Our target is a DUF2513 domain-containing protein from Pseudomonas, or possibly one domain of it. The site is a patch of helices and loops where hydrophobic side chains lie among charged ones, and our binder is a 122-residue nanobody.

Here is the target: MFRDLKLVKRVLIWLEENSPLSGVRRDELREGLLVTVSDSASFDYQLDLLTGGGFVRREPSLAGSDCFKLTWSGHDLLDRLNKES

And the starting binder: EVQLVESGGRLVRTGGSLRLSCAASGRSISTFTSGWFRQAPGKEREVVAAIEAKYGEPWHADFVKGRFTISRDNAKNTVYLQMNSLKPEDTAVYYCAAARYDPSSGSVNLYWGQGTQVTVSS

The structures are computed, and every effect on binding comes from calculation rather than experiment. Residues are numbered sequentially along each chain, not by an antibody scheme. Each design makes substitutions in the parent sequence, the best binder so far, and is compared with it. CDR1, CDR2 and CDR3 are the nanobody's binding loops.

## Design 1: Gly35 and Val108

We begin with glycine 35 to leucine in CDR1 and valine 108 to isoleucine in CDR3. The glycine grazes target Leu34; the valine rests against target Trp14, Glu28 and Glu31. Predicted outcome: loss of affinity. No reliable bound structure emerges. Both substitutions add bulk, so crowding is plausible, but we cannot blame either alone.

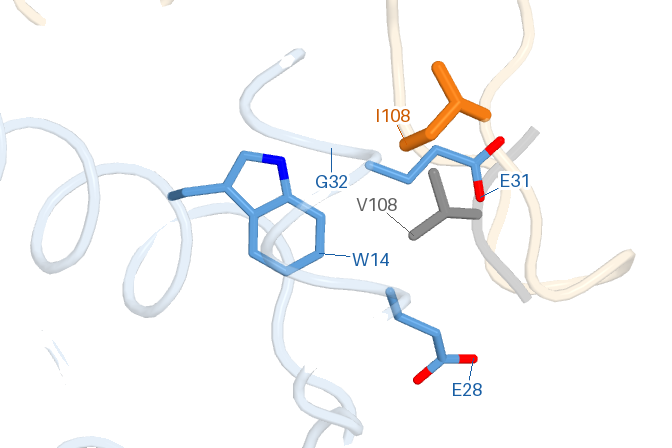
Valine 108 to isoleucine beside target Trp14, Glu28 and Glu31, with the old side chain gray, the new one orange and target residues blue. Only one of the repeated predictions is pictured each time, with dashes for its possible hydrogen bonds; the discussion ignores those that don't recur across predictions.

## Design 2: Trp59

Next is tryptophan 59 to glutamine in CDR2, where the ring lies against target Arg10. Compared with the parent sequence, this binder shows lower predicted affinity. Its placement is uncertain, but glutamine probably cannot replace the broad aromatic face that suits an arginine.

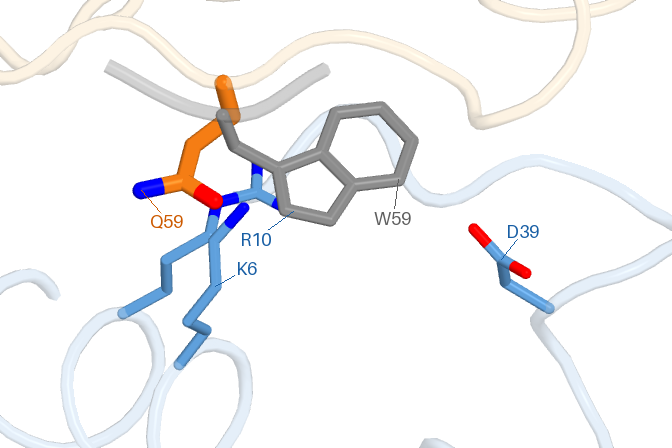
Tryptophan 59 to glutamine, with target Lys6, Arg10 and Asp39.

## Design 3: Ser107

Now take serine 107 to glycine in CDR3. The serine only brushes target Glu28. Here's the takeaway: predicted binding holds steady, and we keep the parent sequence. Glycine makes the same faint contact, suggesting that the hydroxyl contributes little.

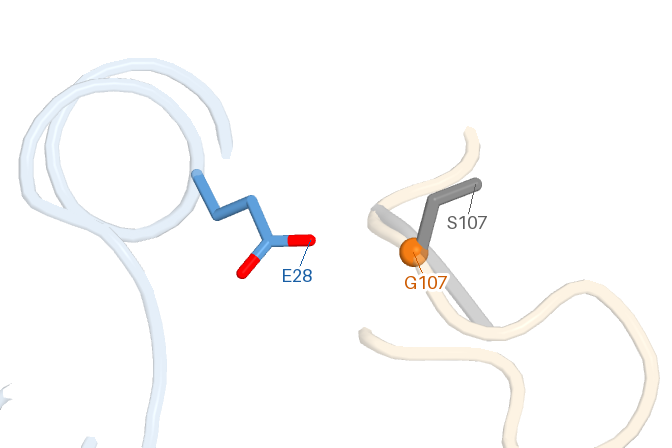
Serine 107 to glycine, with target Glu28.

## Design 4: Tyr101

Consider tyrosine 101 to isoleucine. This CDR3 tyrosine nestles against target Trp14, Asn18, Pro20 and Val24, and its backbone hydrogen-bonds to Asn18. The prediction is a loss of affinity. We get no dependable structure, but a shorter, branched side chain probably cannot span that surface.

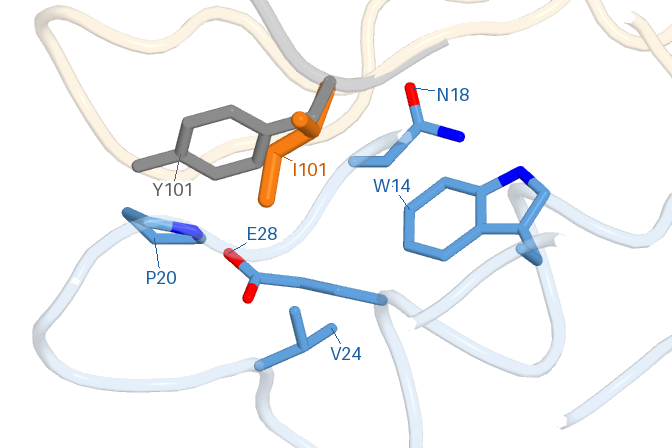
Tyrosine 101 to isoleucine, with target Trp14, Asn18, Pro20 and Val24.

## Design 5: Ser34

In CDR1, serine 34 to methionine replaces a residue that just reaches target Leu34. Modelled affinity is about that of the parent sequence, which stays. Methionine also only skims Leu34. Elsewhere, binder Ala99 gains contact with Leu34, while binder Tyr101 loses its hydrogen bond to target Asn18 and binder Val108 leaves target Trp14. These shifts may cancel.

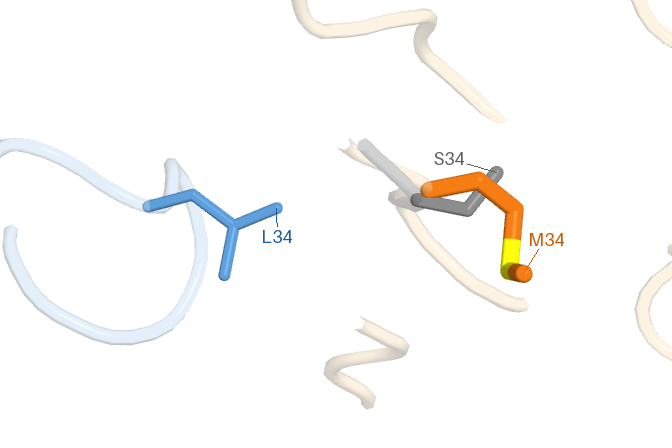
Serine 34 to methionine, with target Leu34.

## Design 6: Ser34 and Ser107

What about serine 34 to methionine together with serine 107 to aspartate? The serines lightly touch target Leu34 and Glu28, respectively. The upshot: predicted binding deteriorates, with no trustworthy complex. Since methionine alone makes little difference, suspicion falls on aspartate, whose negative charge could repel Glu28.

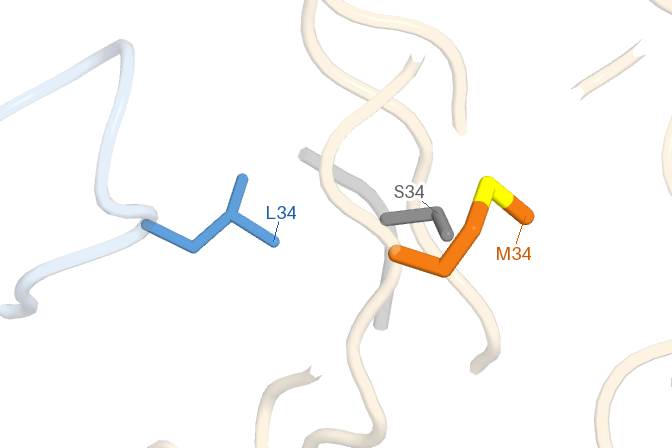
Serine 34 to methionine in this pair, with target Leu34.

## Design 7: Ala99

Alanine 99 to leucine enlarges a CDR3 residue that sits against target Gly32. Computed outcome: weaker binding. The new contacts are unresolved, but a glycine lets its partner come close to the backbone, and there may be no room for leucine.

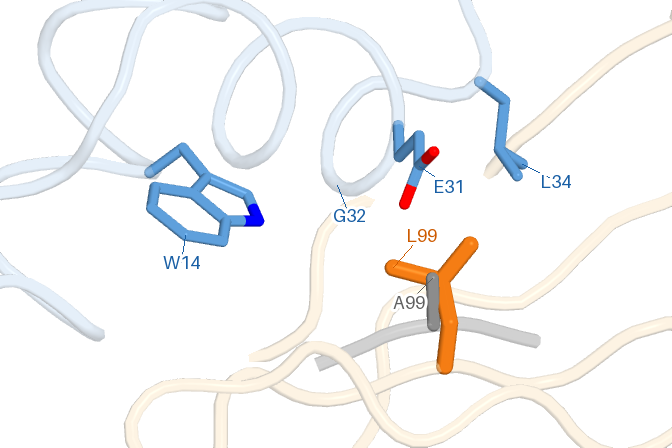
Alanine 99 to leucine, with target Trp14, Glu31, Gly32 and Leu34.

## Design 8: Tyr55

Back in CDR2, we have tyrosine 55 to phenylalanine. The tyrosine contacts target Ile13 and hydrogen-bonds to target Glu16. Relative to the parent sequence, predicted affinity falls, and the binder cannot be placed reliably. Only a hydroxyl is removed, so losing its hydrogen bond is a reasonable explanation.

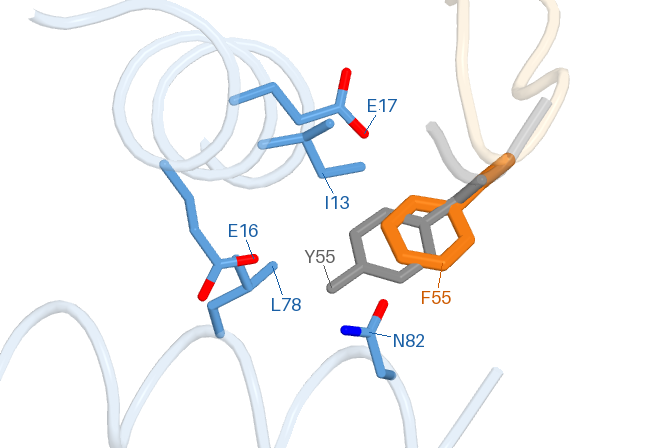
Tyrosine 55 to phenylalanine, with target Ile13, Glu16 and Glu17.

## Design 9: Tyr101

Tyrosine 101 to valine revisits the ring covering target Trp14, Asn18, Pro20 and Val24. The takeaway: binding is expected to weaken. The geometry is uncertain, but valine and isoleucine together suggest that hydrophobicity is not enough here without reach or a flat face.

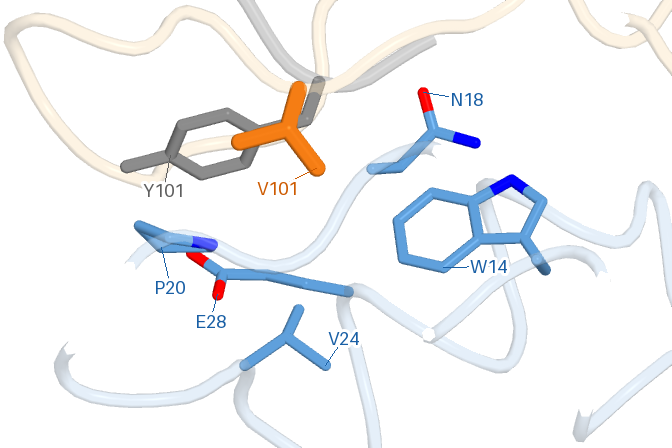
Tyrosine 101 to valine, with target Trp14, Asn18, Pro20 and Val24.

## Design 10: Leu110

Further along CDR3 comes leucine 110 to phenylalanine. The leucine leans on target Glu31. Predicted result: lower affinity. With no convincing structure to inspect, we can only suppose that the larger, rigid ring fits poorly.

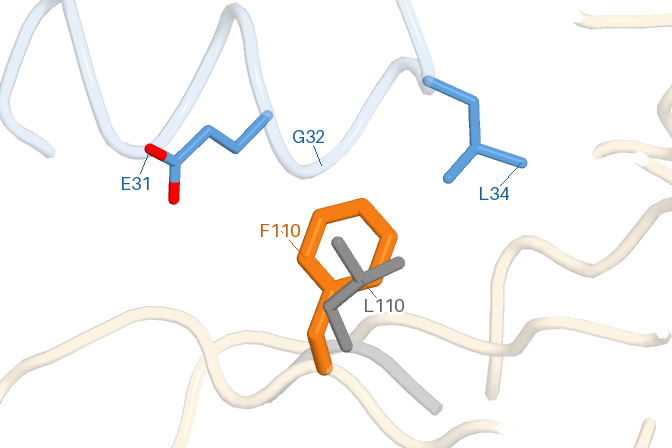
Leucine 110 to phenylalanine, with target Glu31, Gly32 and Leu34.

## Design 11: Glu57 and Ser107

Here glutamate 57 to histidine accompanies serine 107 to asparagine. The CDR2 glutamate touches target Lys9 and Ile13, forming a salt bridge with the lysine; the serine grazes target Glu28. Against the parent sequence, the pair loses modelled affinity and yields no clear arrangement. Removing the charge opposite Lys9 may be responsible, though neither substitution is tested alone.

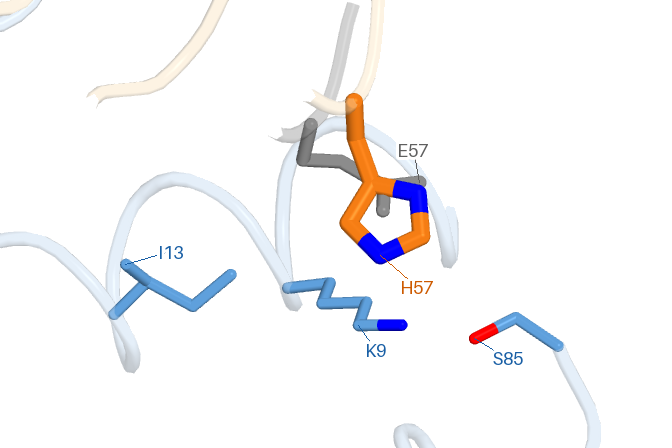
Glutamate 57 to histidine, with target Lys9 and Ile13.

## Design 12: Glu52

Glutamate 52 to glutamine neutralizes a CDR2 residue that contacts target Arg10 and Ile13 and forms a salt bridge with the arginine. The upshot: predicted binding is about level, so the parent sequence stands. Glutamine keeps the Ile13 contact and hydrogen-bonds to the backbone of Arg10. The salt bridge appears replaceable.

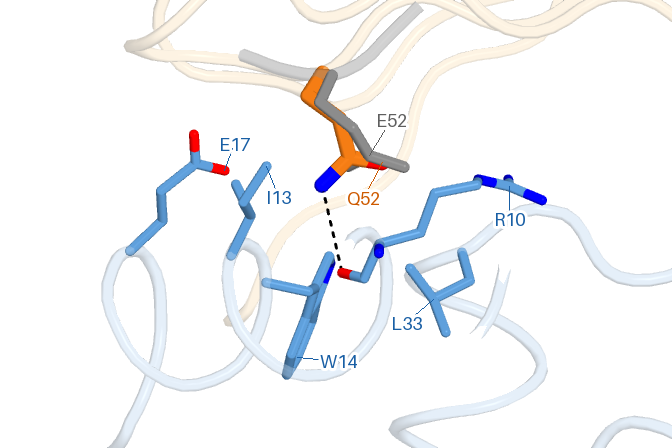
Glutamate 52 to glutamine, with target Arg10, Ile13 and Trp14.

## Design 13: Glu52

Glutamate 52 to methionine replaces that same partner of target Arg10 and Ile13. Predicted outcome: gain of affinity. Methionine touches both and also reaches target Trp14 and Leu33. A flexible, nonpolar chain probably suits this largely hydrophobic patch better than a charged or polar one. This becomes our parent sequence.

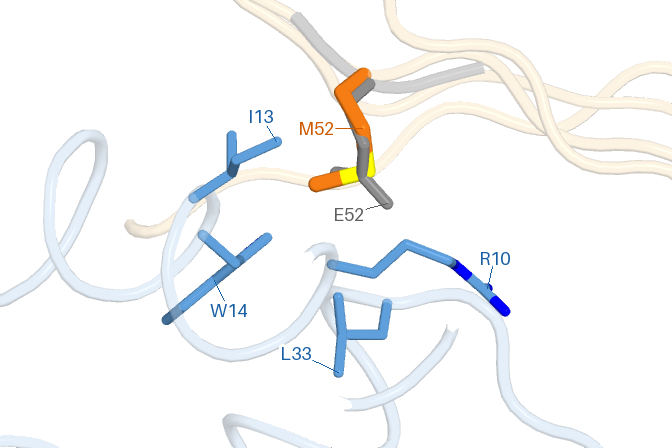
Glutamate 52 to methionine, with target Arg10, Ile13, Trp14 and Leu33.

## Design 14: Ser107

Now serine 107 to arginine changes the residue brushing target Glu28. Compared with the parent sequence, this binder shows higher predicted affinity. Arginine lies against Glu28 and forms a salt bridge, so length and complementary charge likely help. Binder Val108 gains a backbone hydrogen bond to Glu28 and contact with target Gly32, although binder Tyr101 loses its backbone bond to target Asn18. We carry Arg107 forward with Met52.

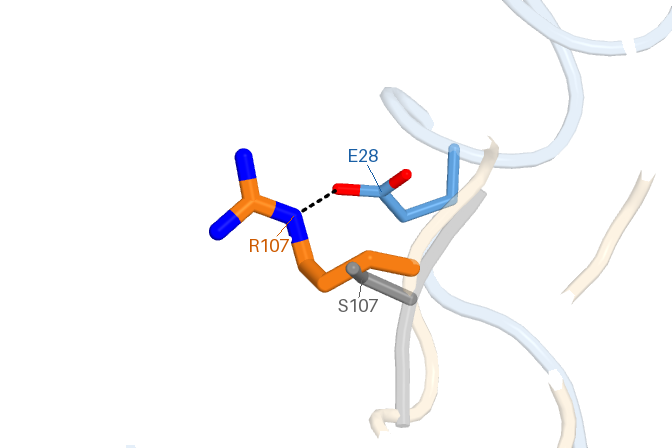
Serine 107 to arginine, with target Glu28.

## Design 15: Gly106 and Val108

On either side of it come glycine 106 to arginine and valine 108 to arginine. The glycine scarcely meets target Glu28; the valine contacts target Glu28, Glu31 and Gly32, with that backbone bond to Glu28. Here's the takeaway: predicted binding deteriorates sharply, leaving no credible complex. Despite the nearby acids, the loop may need glycine's flexibility, a compact residue at 108, or both.

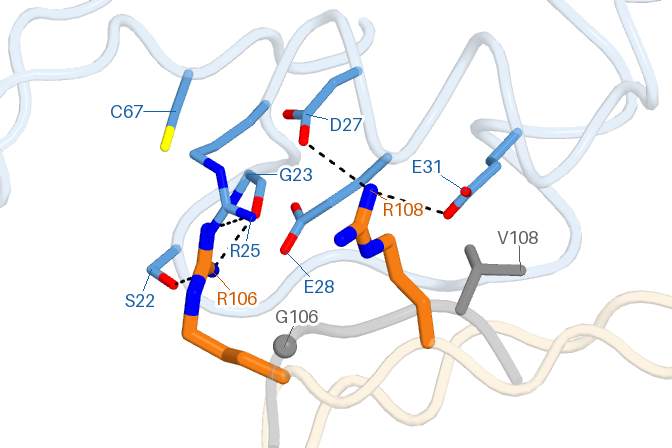
Glycine 106 to arginine and valine 108 to arginine, with target Arg25, Asp27, Glu28 and Glu31.

## Design 16: Pro103 and Val108

Still in CDR3, take proline 103 to arginine with valine 108 to threonine. The proline has no consistent target contact, while the valine meets target Glu28, Glu31 and Gly32. The computed outcome is a gain of affinity, and both substitutions join the parent sequence.

Arg103 rests on target Asn18 and hydrogen-bonds to the backbones of target Glu17 and Asn18. Thr108 keeps the Glu31 contact and backbone bond to Glu28, while its hydroxyl bonds to that glutamate's backbone and side chain. Binder Tyr101 gains packing against Glu28 as binder Arg107 loses it, and binder Leu110 leaves Glu31. The added hydrogen bonds probably help, but this design cannot divide the credit.

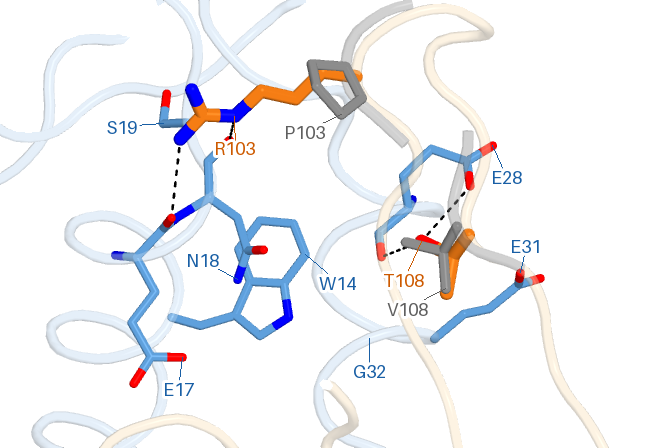
Proline 103 to arginine and valine 108 to threonine, with target Glu17, Asn18, Glu28 and Glu31.

## Design 17: Leu110

Leucine 110 to isoleucine reshapes a side chain that now only skims target Leu34. Next to the parent sequence, predicted affinity is essentially unchanged, so leucine stays. Isoleucine reaches target Glu31, but binder Arg103 loses its bond to the backbone of target Glu17, perhaps an even trade.

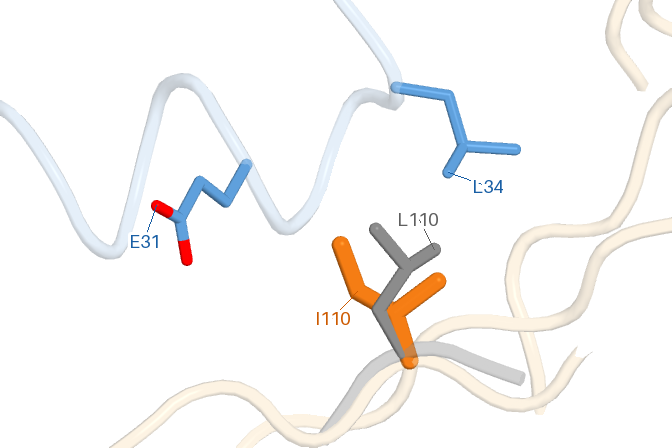
Leucine 110 to isoleucine, with target Glu31 and Leu34.

## Design 18: Arg103

Arginine 103 to isoleucine replaces the side chain that lies on target Asn18 and bonds to the target backbone there and at Glu17. The takeaway: modelled binding weakens, and we keep arginine. Isoleucine makes only glancing contact with target Asn18 and Pro20. Its side chain cannot donate hydrogen bonds, which suggests that arginine's matter.

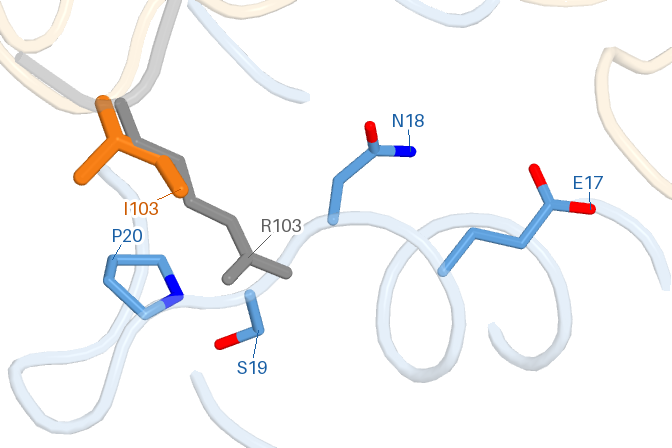
Arginine 103 to isoleucine, with target Glu17, Asn18 and Pro20.

## What the predictions favor

The best overall is design 16, carrying Met52, Arg103, Arg107 and Thr108. It is predicted to bind far better than the start, with moderate confidence in its modelled interface.

Here is its sequence: EVQLVESGGRLVRTGGSLRLSCAASGRSISTFTSGWFRQAPGKEREVVAAIMAKYGEPWHADFVKGRFTISRDNAKNTVYLQMNSLKPEDTAVYYCAAARYDRSSGRTNLYWGQGTQVTVSS

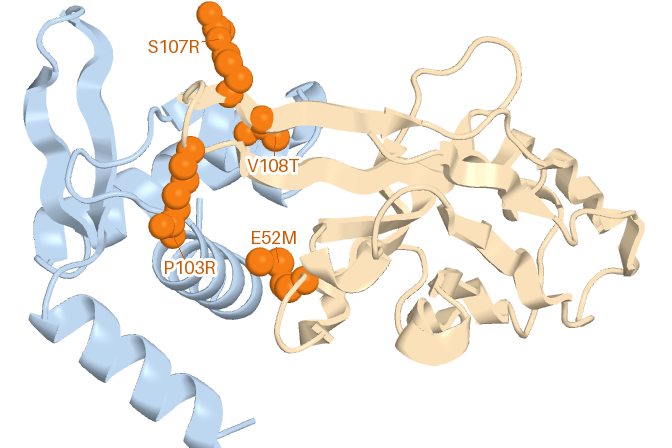
The whole final complex, with the target pale blue, the binder pale orange and side chains that differ from the start as orange spheres.

So what does this target want? The predictions favor a flexible hydrophobic residue at binder position 52, against target Ile13, Trp14 and Leu33. In CDR3, they favor arginine at 107 opposite target Glu28 and a long hydrogen-bond donor at 103. A compact hydroxyl-bearing residue seems to suit 108, though threonine is never tested alone.

They also favor keeping the binder's aromatic Trp59 and Tyr101, its small Ala99, and probably Glu57 opposite target Lys9. Binder Tyr55 is preferred to phenylalanine, although its early contacts are not evident in the final model. Binder Thr33, Phe37 and Val47 cover the target's Leu33, Leu34 and Thr36 between them, but remain untested.

The predictions discourage extra bulk at binder position 99, a ring at 110 and short branched residues at 101. On the weaker evidence of paired substitutions, they also argue against a negative charge at 107 and against flanking it with arginines at 106 and 108.